# Engineering an antibody Fv against the PCSK9 inhibitor I9 domain

The target is the inhibitor I9 domain of proprotein convertase subtilisin/kexin type 9 (PCSK9) from *Pan paniscus*.

Target sequence (residues cited without a prefix): TYVVVLKEETHLSQSERTARRLQAQAAHRGYLTKILHVFHGLLPGFLVKMSGDLLELALKLPHVDYIEEDSSV

Starting Fv (heavy chain H: and light chain L:, each numbered sequentially): VH: EVQLVQSGAEVKKPGSSVKVSCKASGGTSNRYAYSWVRQAPGQGLEWMGVIYLIDGNTNYAQKFQGRVTITADESTSTAYMELSSLRSEDTAVYYCARGLVILPALESWGQGTLVTVSS VL: NFMLTQPHSVSESPGKTVTISCTRSSGDIIINLAQWYQQRPGSAPTTVIYEGNNRHSGVPDRFSGSIDSSSNSASLTISGLKTEDEADYYCQSEDDNGKIEVFGGGTKLTVL

Here is the predicted structure of the unmutated complex.
């Protein structure tokens, strides 16, 4: 499970659309993904359950600042 | 299935403004985005802009930046597009379209509103 | 920012298969994907394909979409052509920031 953190100025609508874009691109590559939560407020981003194989793809998404692994899940 | 009902045809003079409405007959919610797309006679589709209801964010095509304003009123389930400083080349059918914020697809389309700009 | 180039027209006989291309000038089609819309004469557009290969609700499975990263293009394929498929078809994609949408110039499909 990964936390995808987006740049500070990212609107909630952009966060939601970026999360969906990851899912669509992953599906085209034969990967399953699940968006667990989309954050709003001070730290824009989303929580996603996905293979680590998708990390390079996720880093190319619009507005991405950094990605952290959430091993608690 | 939602029906998007747009306001009627308008005839405008150059330099004036037009405001077209788009009512979602089945209601609306913050999960939707409303887009405006126009089509000049005999021409293709041209995207103008979008409003996302979840946060009120708008994006406009560069060509219309400064002349177009897209708004929405959730309580009346109505989106609006206002285009100012009209010119003859703004003569077109103006469509509203709706989709989910999360999807790039324009899933429901209004019937279109003809705006004619003539002197 | 970028352009989506479609053939101006295509034609094919009933029962046959046609493919309409949509080539993106800059940015990656595999990243931004594409939507397809059908517009019959005198009517508003309707949605056919979204996110490259997903059929919109109610669209027959003889309509399919695909993405080709090597040519940076999307394609709409219609098999088992029917006269009712005669329409203008538009591809659409968004910019790399997910803010701006762009339509292709449209393709007139004639079913002869």
């Amino acid at each position: 499970t990964y936390v995808v953190v987006l740049k500070e100025e990212t609107h909630l609508s952009q966060s939601e659309r970026t999360a969906r874009r990851l899912q669509a691109q992953a599906a085209h590559r034969g990967y399953l993904t699940k968006i667990l939560h989309v954050f709003h407020g001070l730290l824009p981003g989303f929580l996603v359950k996905m293979s680590g194989d998708l990390l390079e793809l996720a880093l190319k998404l619009p507005h991405v600042d950094y990605i952290e692994e959430d091993s608690s899940v | 299935e939602v029906q998007l009902v747009q306001s009627g045809a308008e005839v405008k003079k150059p330099g004036s403004s037009v405001k077209v409405s788009c009512k979602a007959s089945g209601g609306t919610s913050n999960r939707y985005a409303y887009s405006w797309v126009r089509q000049a006679p005999g021409q293709g589709l041209e995207w103008m802009g979008v409003i996302y209801l979840i946060d009120g964010n708008t994006n406009y095509a560069q060509k219309f930046q400064g002349r177009v304003t897209i708004t929405a009123d959730e309580s009346t389930s109505t989106a609006y597009m206002e285009l100012s400083s009209l010119r003859s080349e703004d003569t077109a059918v103006y469509y509203c379209a709706r989709g989910l914020v999360i999807l790039p697809a324009l899933e429901s389309w209004g019937q279109g509103t003809l705006v004619t700009v003539s002197s | 920012n970028f352009m989506l180039t479609q053939p101006h027209s295509v034609s094919e006989s009933p029962g046959k298969t046609v493919t309409i291309s949509c080539t993106r000038s800059s940015g990656d089609i595999i990243i931004n994907l594409a939507q397809w819309y059908q517009q019959r004469p005198g009517s508003a557009p309707t949605t056919v394909i979204y996110e490259g290969n997903n059929r919109h609700s109610g669209v027959p499975d003889r309509f399919s979409g695909s993405i080709d990263s090597s040519s940076n293009s999307a394609s709409l394929t219609i098999s088992g052509l029917k006269t009712e498929d005669e329409a203008d078809y538009y591809c659409q994609s968004e910019d790399d920031n997910g803010k701006i949408e762009v339509f292709g110039g449209g393709t007139k499909l004639t079913v002869l």

All structures and effects described here are model predictions, untested by experiment.

## Round 1: L:Glu94Trp

Where L:Glu94Trp is made, predicted affinity falls below that of the starting design. This CDR-L3 glutamate forms salt bridges with the target's helical Arg17 and Arg21, whereas tryptophan only packs against them. The backbones of H:Val101 and H:Leu103 also lose their hydrogen bonds to Arg17, suggesting that the large ring disturbs how this arginine is held.

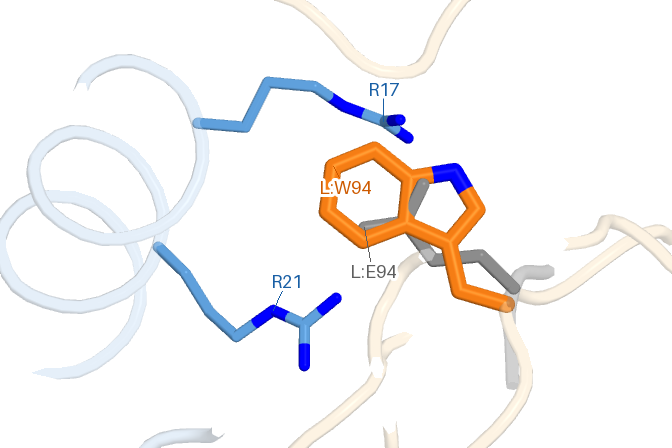
L:Glu94Trp beside Arg17 and Arg21, with the old side chain gray, the new one orange and target residues blue. These views use one predicted model apiece and draw its polar contacts as dashes; some don't hold up in repeat predictions, and the text doesn't count them.

## Round 2: H:Asn57Tyr + H:Pro104Asp

What H:Asn57Tyr + H:Pro104Asp does is sharply reduce predicted binding. In CDR-H2, tyrosine keeps the His11 contact and adds packing and a hydrogen bond with Gln14. In CDR-H3, aspartate pairs with Arg17 and Arg21, where proline only grazes Arg17. However, H:Ile54 and H:Asp55 lose part of their hold on Leu12 and Ser13, which may outweigh these gains.

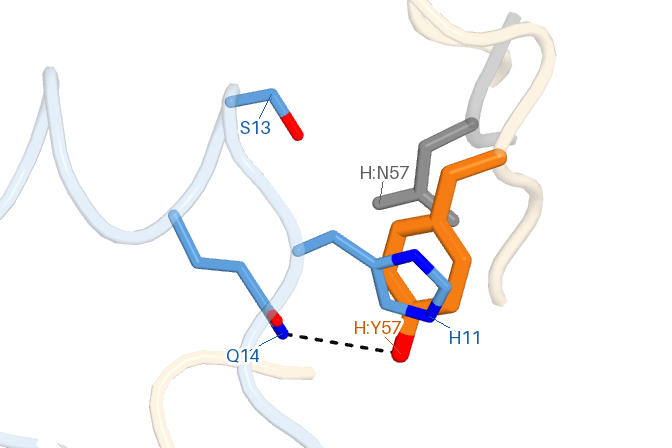
H:Asn57Tyr with His11, Ser13 and Gln14.

## Round 3: L:Glu101Gln

When L:Glu101Gln is introduced, the modelled complex is about as tight as before. Neutralizing this CDR-L3 side chain removes its salt bridge to Arg17, while the backbones of L:Asp95 and L:Asp96 gain hydrogen bonds to Arg21. The charge appears dispensable, but the substitution is not kept.

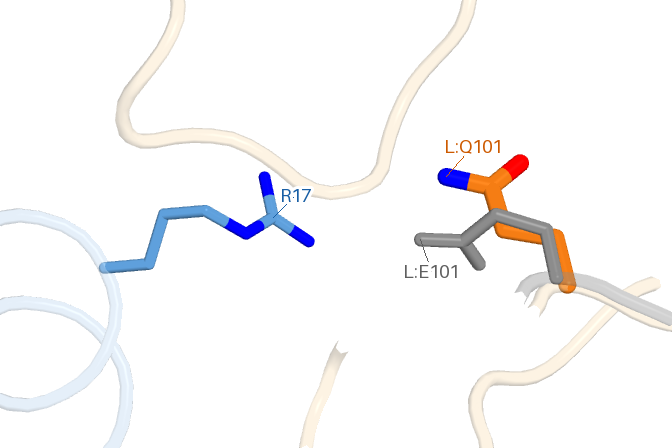
L:Glu101Gln beside Arg17.

## Round 4: L:Gly98Trp

L:Gly98Trp registers a drop in computed affinity. Glycine in CDR-L3 hardly reaches the target, while tryptophan lies against Arg17, Thr18, Arg21, Leu61 and Pro62. Polar contacts around both arginines rearrange, and the loop may need glycine's flexibility more than extra packing.

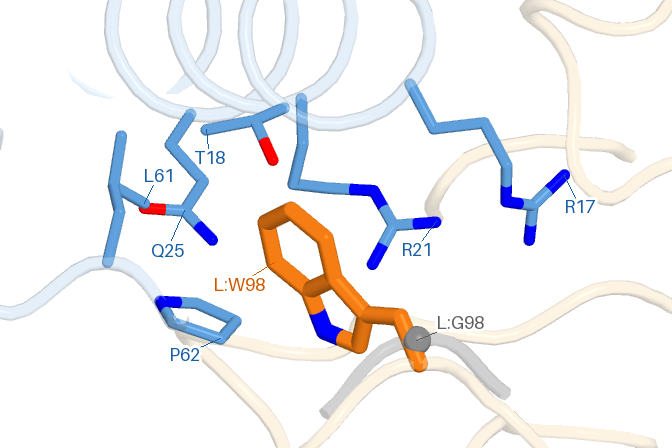
L:Gly98Trp among Arg17, Thr18, Arg21, Gln25, Leu61 and Pro62.

## Round 5: H:Asp55Val + L:Asn97Tyr

With H:Asp55Val + L:Asn97Tyr, the Fv is expected to bind far more weakly than the current lead. H:Asp55 in CDR-H2 hydrogen-bonds to the backbone of Leu12 and Ser13 and to the serine side chain, and the L:Asn97 backbone in CDR-L3 bonds to His63. The variant cannot be placed reliably on the target, so its contacts are unknown. Valine's inability to replace the aspartate's bonds is a plausible cause, though neither substitution is tested alone.

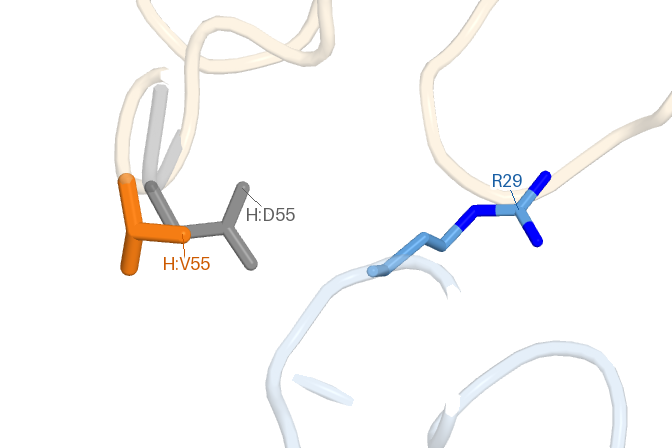
H:Asp55Val with Arg29, the old binder superposed on the new pose.

## Round 6: L:Glu101Trp

Consider L:Glu101Trp: relative to the current lead, predicted affinity is lowered. Tryptophan gives up the Arg17 salt bridge and finds no stable contact. Since glutamine loses that bridge harmlessly, bulk is the likelier problem, and H:Tyr52 and H:Val101 both lose hydrogen bonds to Arg17.

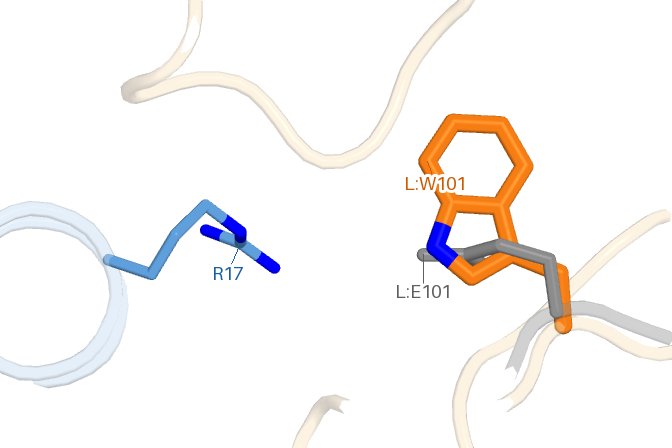
L:Glu101Trp beside Arg17.

## Round 7: L:Tyr50Trp + L:Asn97Leu

Where L:Tyr50Trp + L:Asn97Leu is made, modelled affinity declines. Either aromatic residue at framework position L:50 merely brushes Arg20, and leucine keeps the backbone bond to His63 while adding packing. The cost may lie in the heavy chain, where hydrogen bonds from H:Tyr52 to Arg17 and from H:Asp55 to Leu12 disappear.

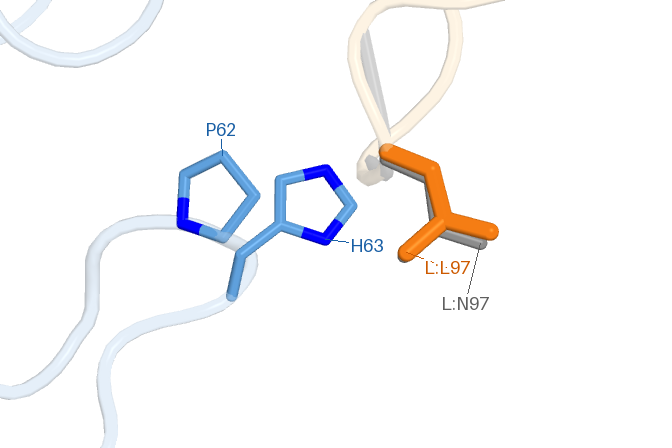
L:Asn97Leu with Pro62 and His63.

## Round 8: H:Pro104Trp

The effect of H:Pro104Trp is to reduce predicted binding. Tryptophan packs against Arg17 more fully than proline, but H:Val101 and H:Leu103 lose their backbone bonds to that arginine. Proline's rigid ring may hold CDR-H3 in a suitable shape.

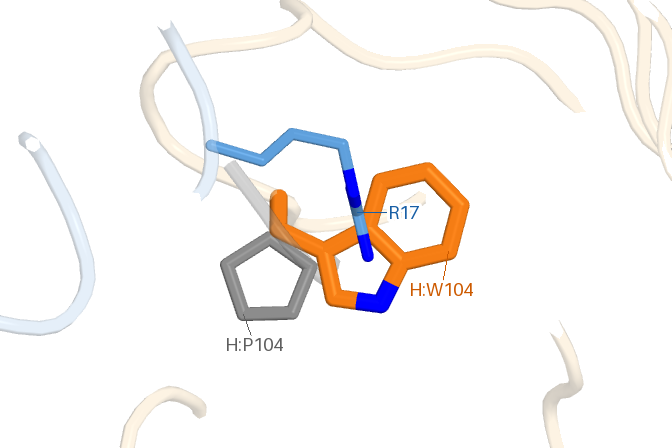
H:Pro104Trp beside Arg17.

## Round 9: L:Ile31Asp

When L:Ile31Asp is introduced, the predicted complex is tighter. The CDR-L1 isoleucine rests against Gln25 and bonds to it through the backbone. Aspartate keeps that bond, adds another to Arg21, and forms salt bridges with Arg29 and Lys60. A carboxylate seems to suit this basic patch better than a hydrocarbon, and the variant becomes the current lead.

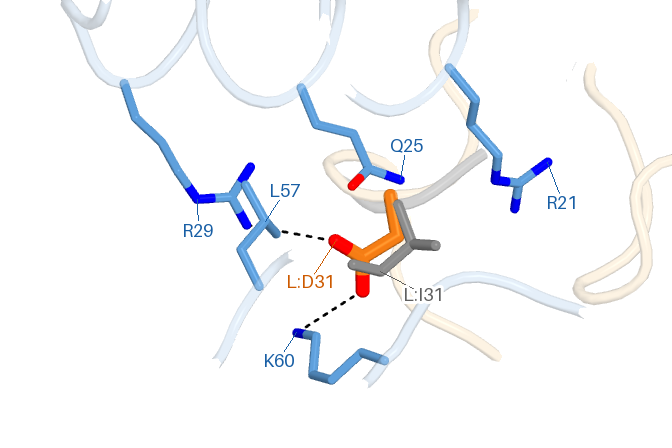
L:Ile31Asp among Arg21, Gln25, Arg29, Leu57 and Lys60.

## Round 10: H:Asn59His

For H:Asn59His, computed affinity is down. This CDR-H2 asparagine has no persistent target contact, and histidine only skims Gln14. Elsewhere H:Ile102 loses packing against Arg20, but the contacts offer no clear explanation.

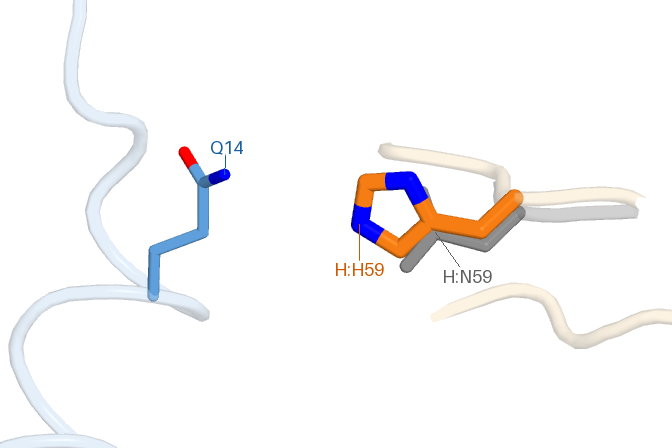
H:Asn59His beside Gln14.

## Round 11: L:Glu51Leu

With L:Glu51Leu, the Fv ranks below the current lead in predicted binding. Leucine preserves this CDR-L2 position's packing against Ala24 and backbone bond to His28, but cannot form the salt bridge to Arg20. That charge pair probably matters, although H:Tyr52 also loses its bond to Arg17.

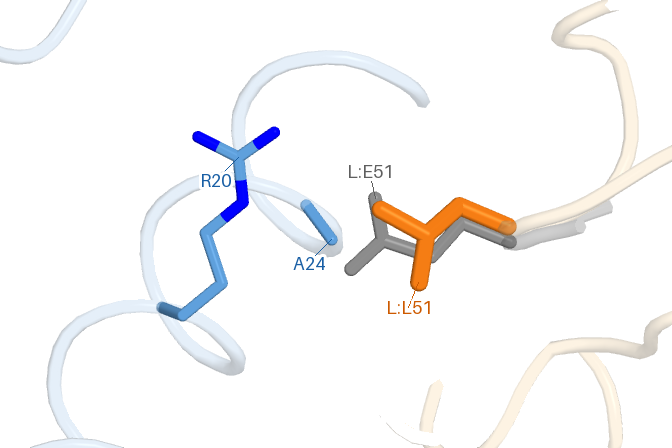
L:Glu51Leu with Arg20 and Ala24.

## Round 12: H:Asn57Tyr

Consider H:Asn57Tyr alone: predicted affinity is essentially unchanged, and the current lead stands. Tyrosine extends the packing from His11 to Gln14 without evident benefit. This points to H:Pro104Asp, or the combination, as the liability in round 2, although the background now includes L:Asp31.

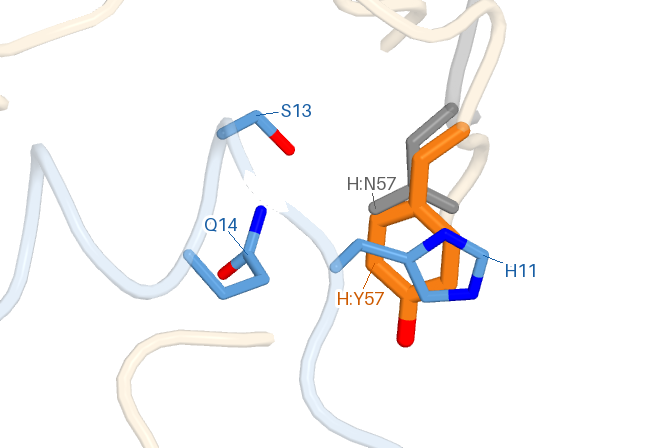
H:Asn57Tyr with His11, Ser13 and Gln14.

## Round 13: H:Asn57Leu + L:Asp31Ile

Where H:Asn57Leu + L:Asp31Ile is made, expected affinity falls. Leucine adds Gln14 to the existing His11 contact, while restoring isoleucine removes the salt bridges to Arg29 and Lys60 and the backbone bond to Arg21. Given round 9, the reversion is the likely cause.

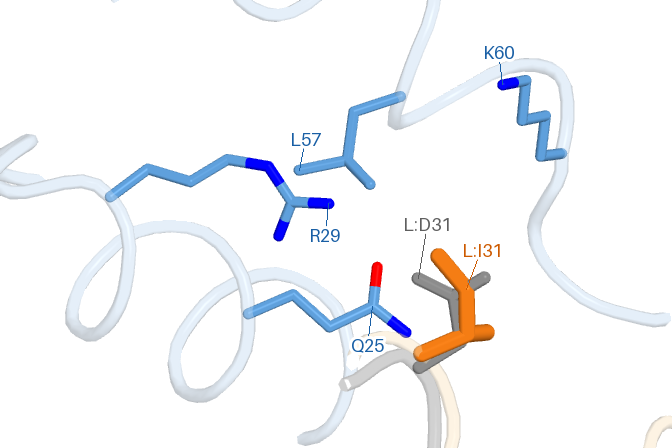
L:Asp31Ile among Gln25, Arg29, Leu57 and Lys60.

## Round 14: H:Asn57Leu

What H:Asn57Leu does by itself is boost predicted binding, and it joins L:Ile31Asp in the current lead. The loss in round 13 therefore traces to the reversion. Leucine packs against His11 and Gln14, where asparagine reaches only His11. Tyrosine touches the same pair without gain, so the smaller aliphatic shape may fit better, though the contacts alone do not distinguish them.

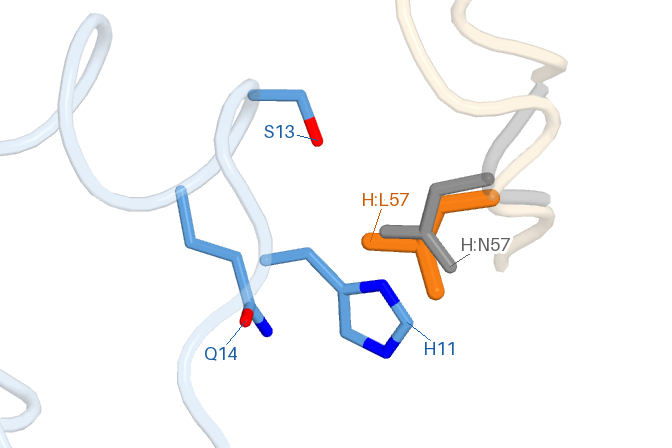
H:Asn57Leu with His11, Ser13 and Gln14.

## Round 15: L:Gly52Tyr

When L:Gly52Tyr is introduced, the modelled complex is weaker. Tyrosine in CDR-L2 packs against His28, which glycine scarcely meets, but L:Leu33 loses its contacts with Ala24 and His28. The ring appears to displace an existing packing partner.

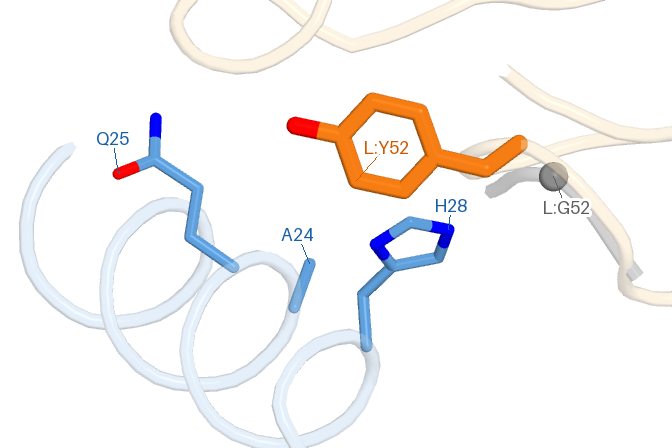
L:Gly52Tyr with Ala24, Gln25 and His28.

## Round 16: H:Leu103Lys

H:Leu103Lys registers a fall in predicted affinity. Both side chains at this CDR-H3 position lie against Arg20, but lysine brings a positive charge close to it, and the backbone bond to Arg17 is lost. Repulsion is a reasonable explanation.

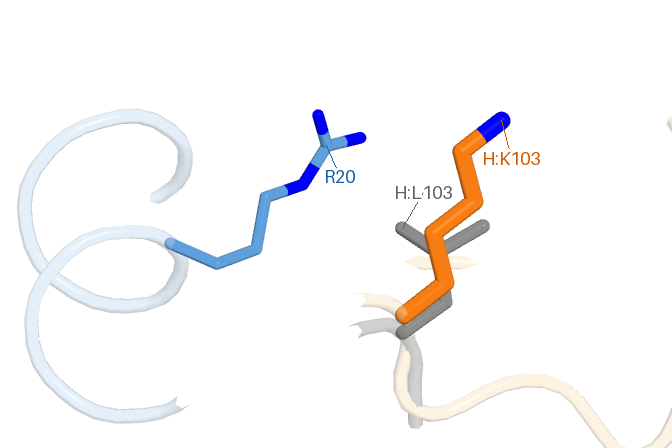
H:Leu103Lys beside Arg20.

## Round 17: H:Ile102Glu + L:Glu94Ile

With H:Ile102Glu + L:Glu94Ile, the Fv is predicted to bind slightly better than the current lead, and both substitutions are kept. In CDR-H3, isoleucine packs against Glu16 and Arg20, whereas glutamate retains only Glu16, a like charge. L:Ile94 gives up the salt bridges to Arg17 and Arg21. Although L:Ile30 gains packing against His28, these mostly unfavorable changes do not explain the result, and neither substitution can be credited alone.

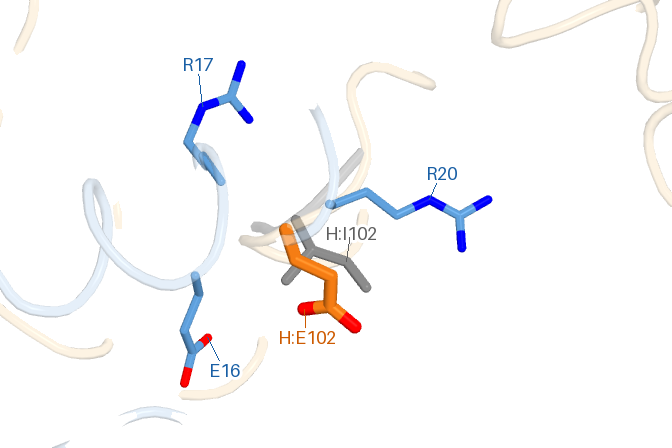
H:Ile102Glu with Glu16, Arg17 and Arg20.

## The final design

The best design carries H:Asn57Leu + H:Ile102Glu + L:Ile31Asp + L:Glu94Ile. Its interface is modelled with confidence, and its predicted binding is far better than that of the starting Fv.

Final sequence: VH: EVQLVQSGAEVKKPGSSVKVSCKASGGTSNRYAYSWVRQAPGQGLEWMGVIYLIDGLTNYAQKFQGRVTITADESTSTAYMELSSLRSEDTAVYYCARGLVELPALESWGQGTLVTVSS VL: NFMLTQPHSVSESPGKTVTISCTRSSGDIIDNLAQWYQQRPGSAPTTVIYEGNNRHSGVPDRFSGSIDSSSNSASLTISGLKTEDEADYYCQSIDDNGKIEVFGGGTKLTVL

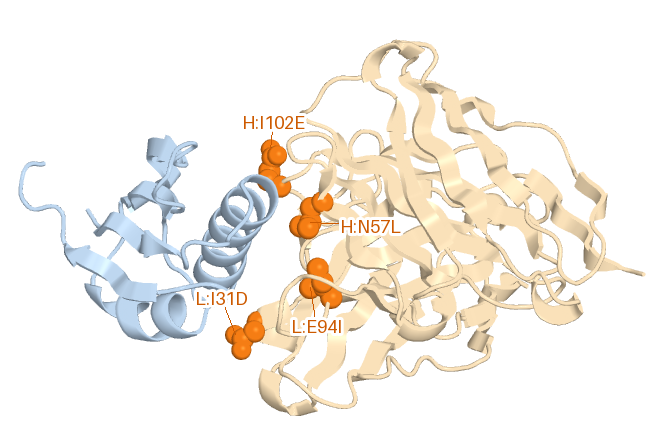
The final complex, with the target pale blue, the binder pale orange and side chains that differ from the start as orange spheres.

## What the target wants from a binder

The predictions favor acidic side chains at particular sites on this basic, largely helical surface: L:Asp31 facing Arg29 and Lys60, and L:Glu51 facing Arg20. The charges at L:94 and L:101 appear less important.

They also favor leucine at H:57 against His11 and Gln14, and leucine over lysine at H:103 beside Arg20. The modelled interface further rests on hydrogen bonds from H:Asp55 to Leu12 and Ser13, bonds from H:Tyr52 and the CDR-H3 backbone to Arg17, and nonpolar packing by L:Leu33 against Ala24 and His28.

The predictions disfavor replacing H:Pro104, putting aromatic rings in place of L:Gly52 or L:Gly98, and crowding Arg17 with tryptophan. Bulky residues at these sites often add contacts of their own while disrupting those of their neighbors.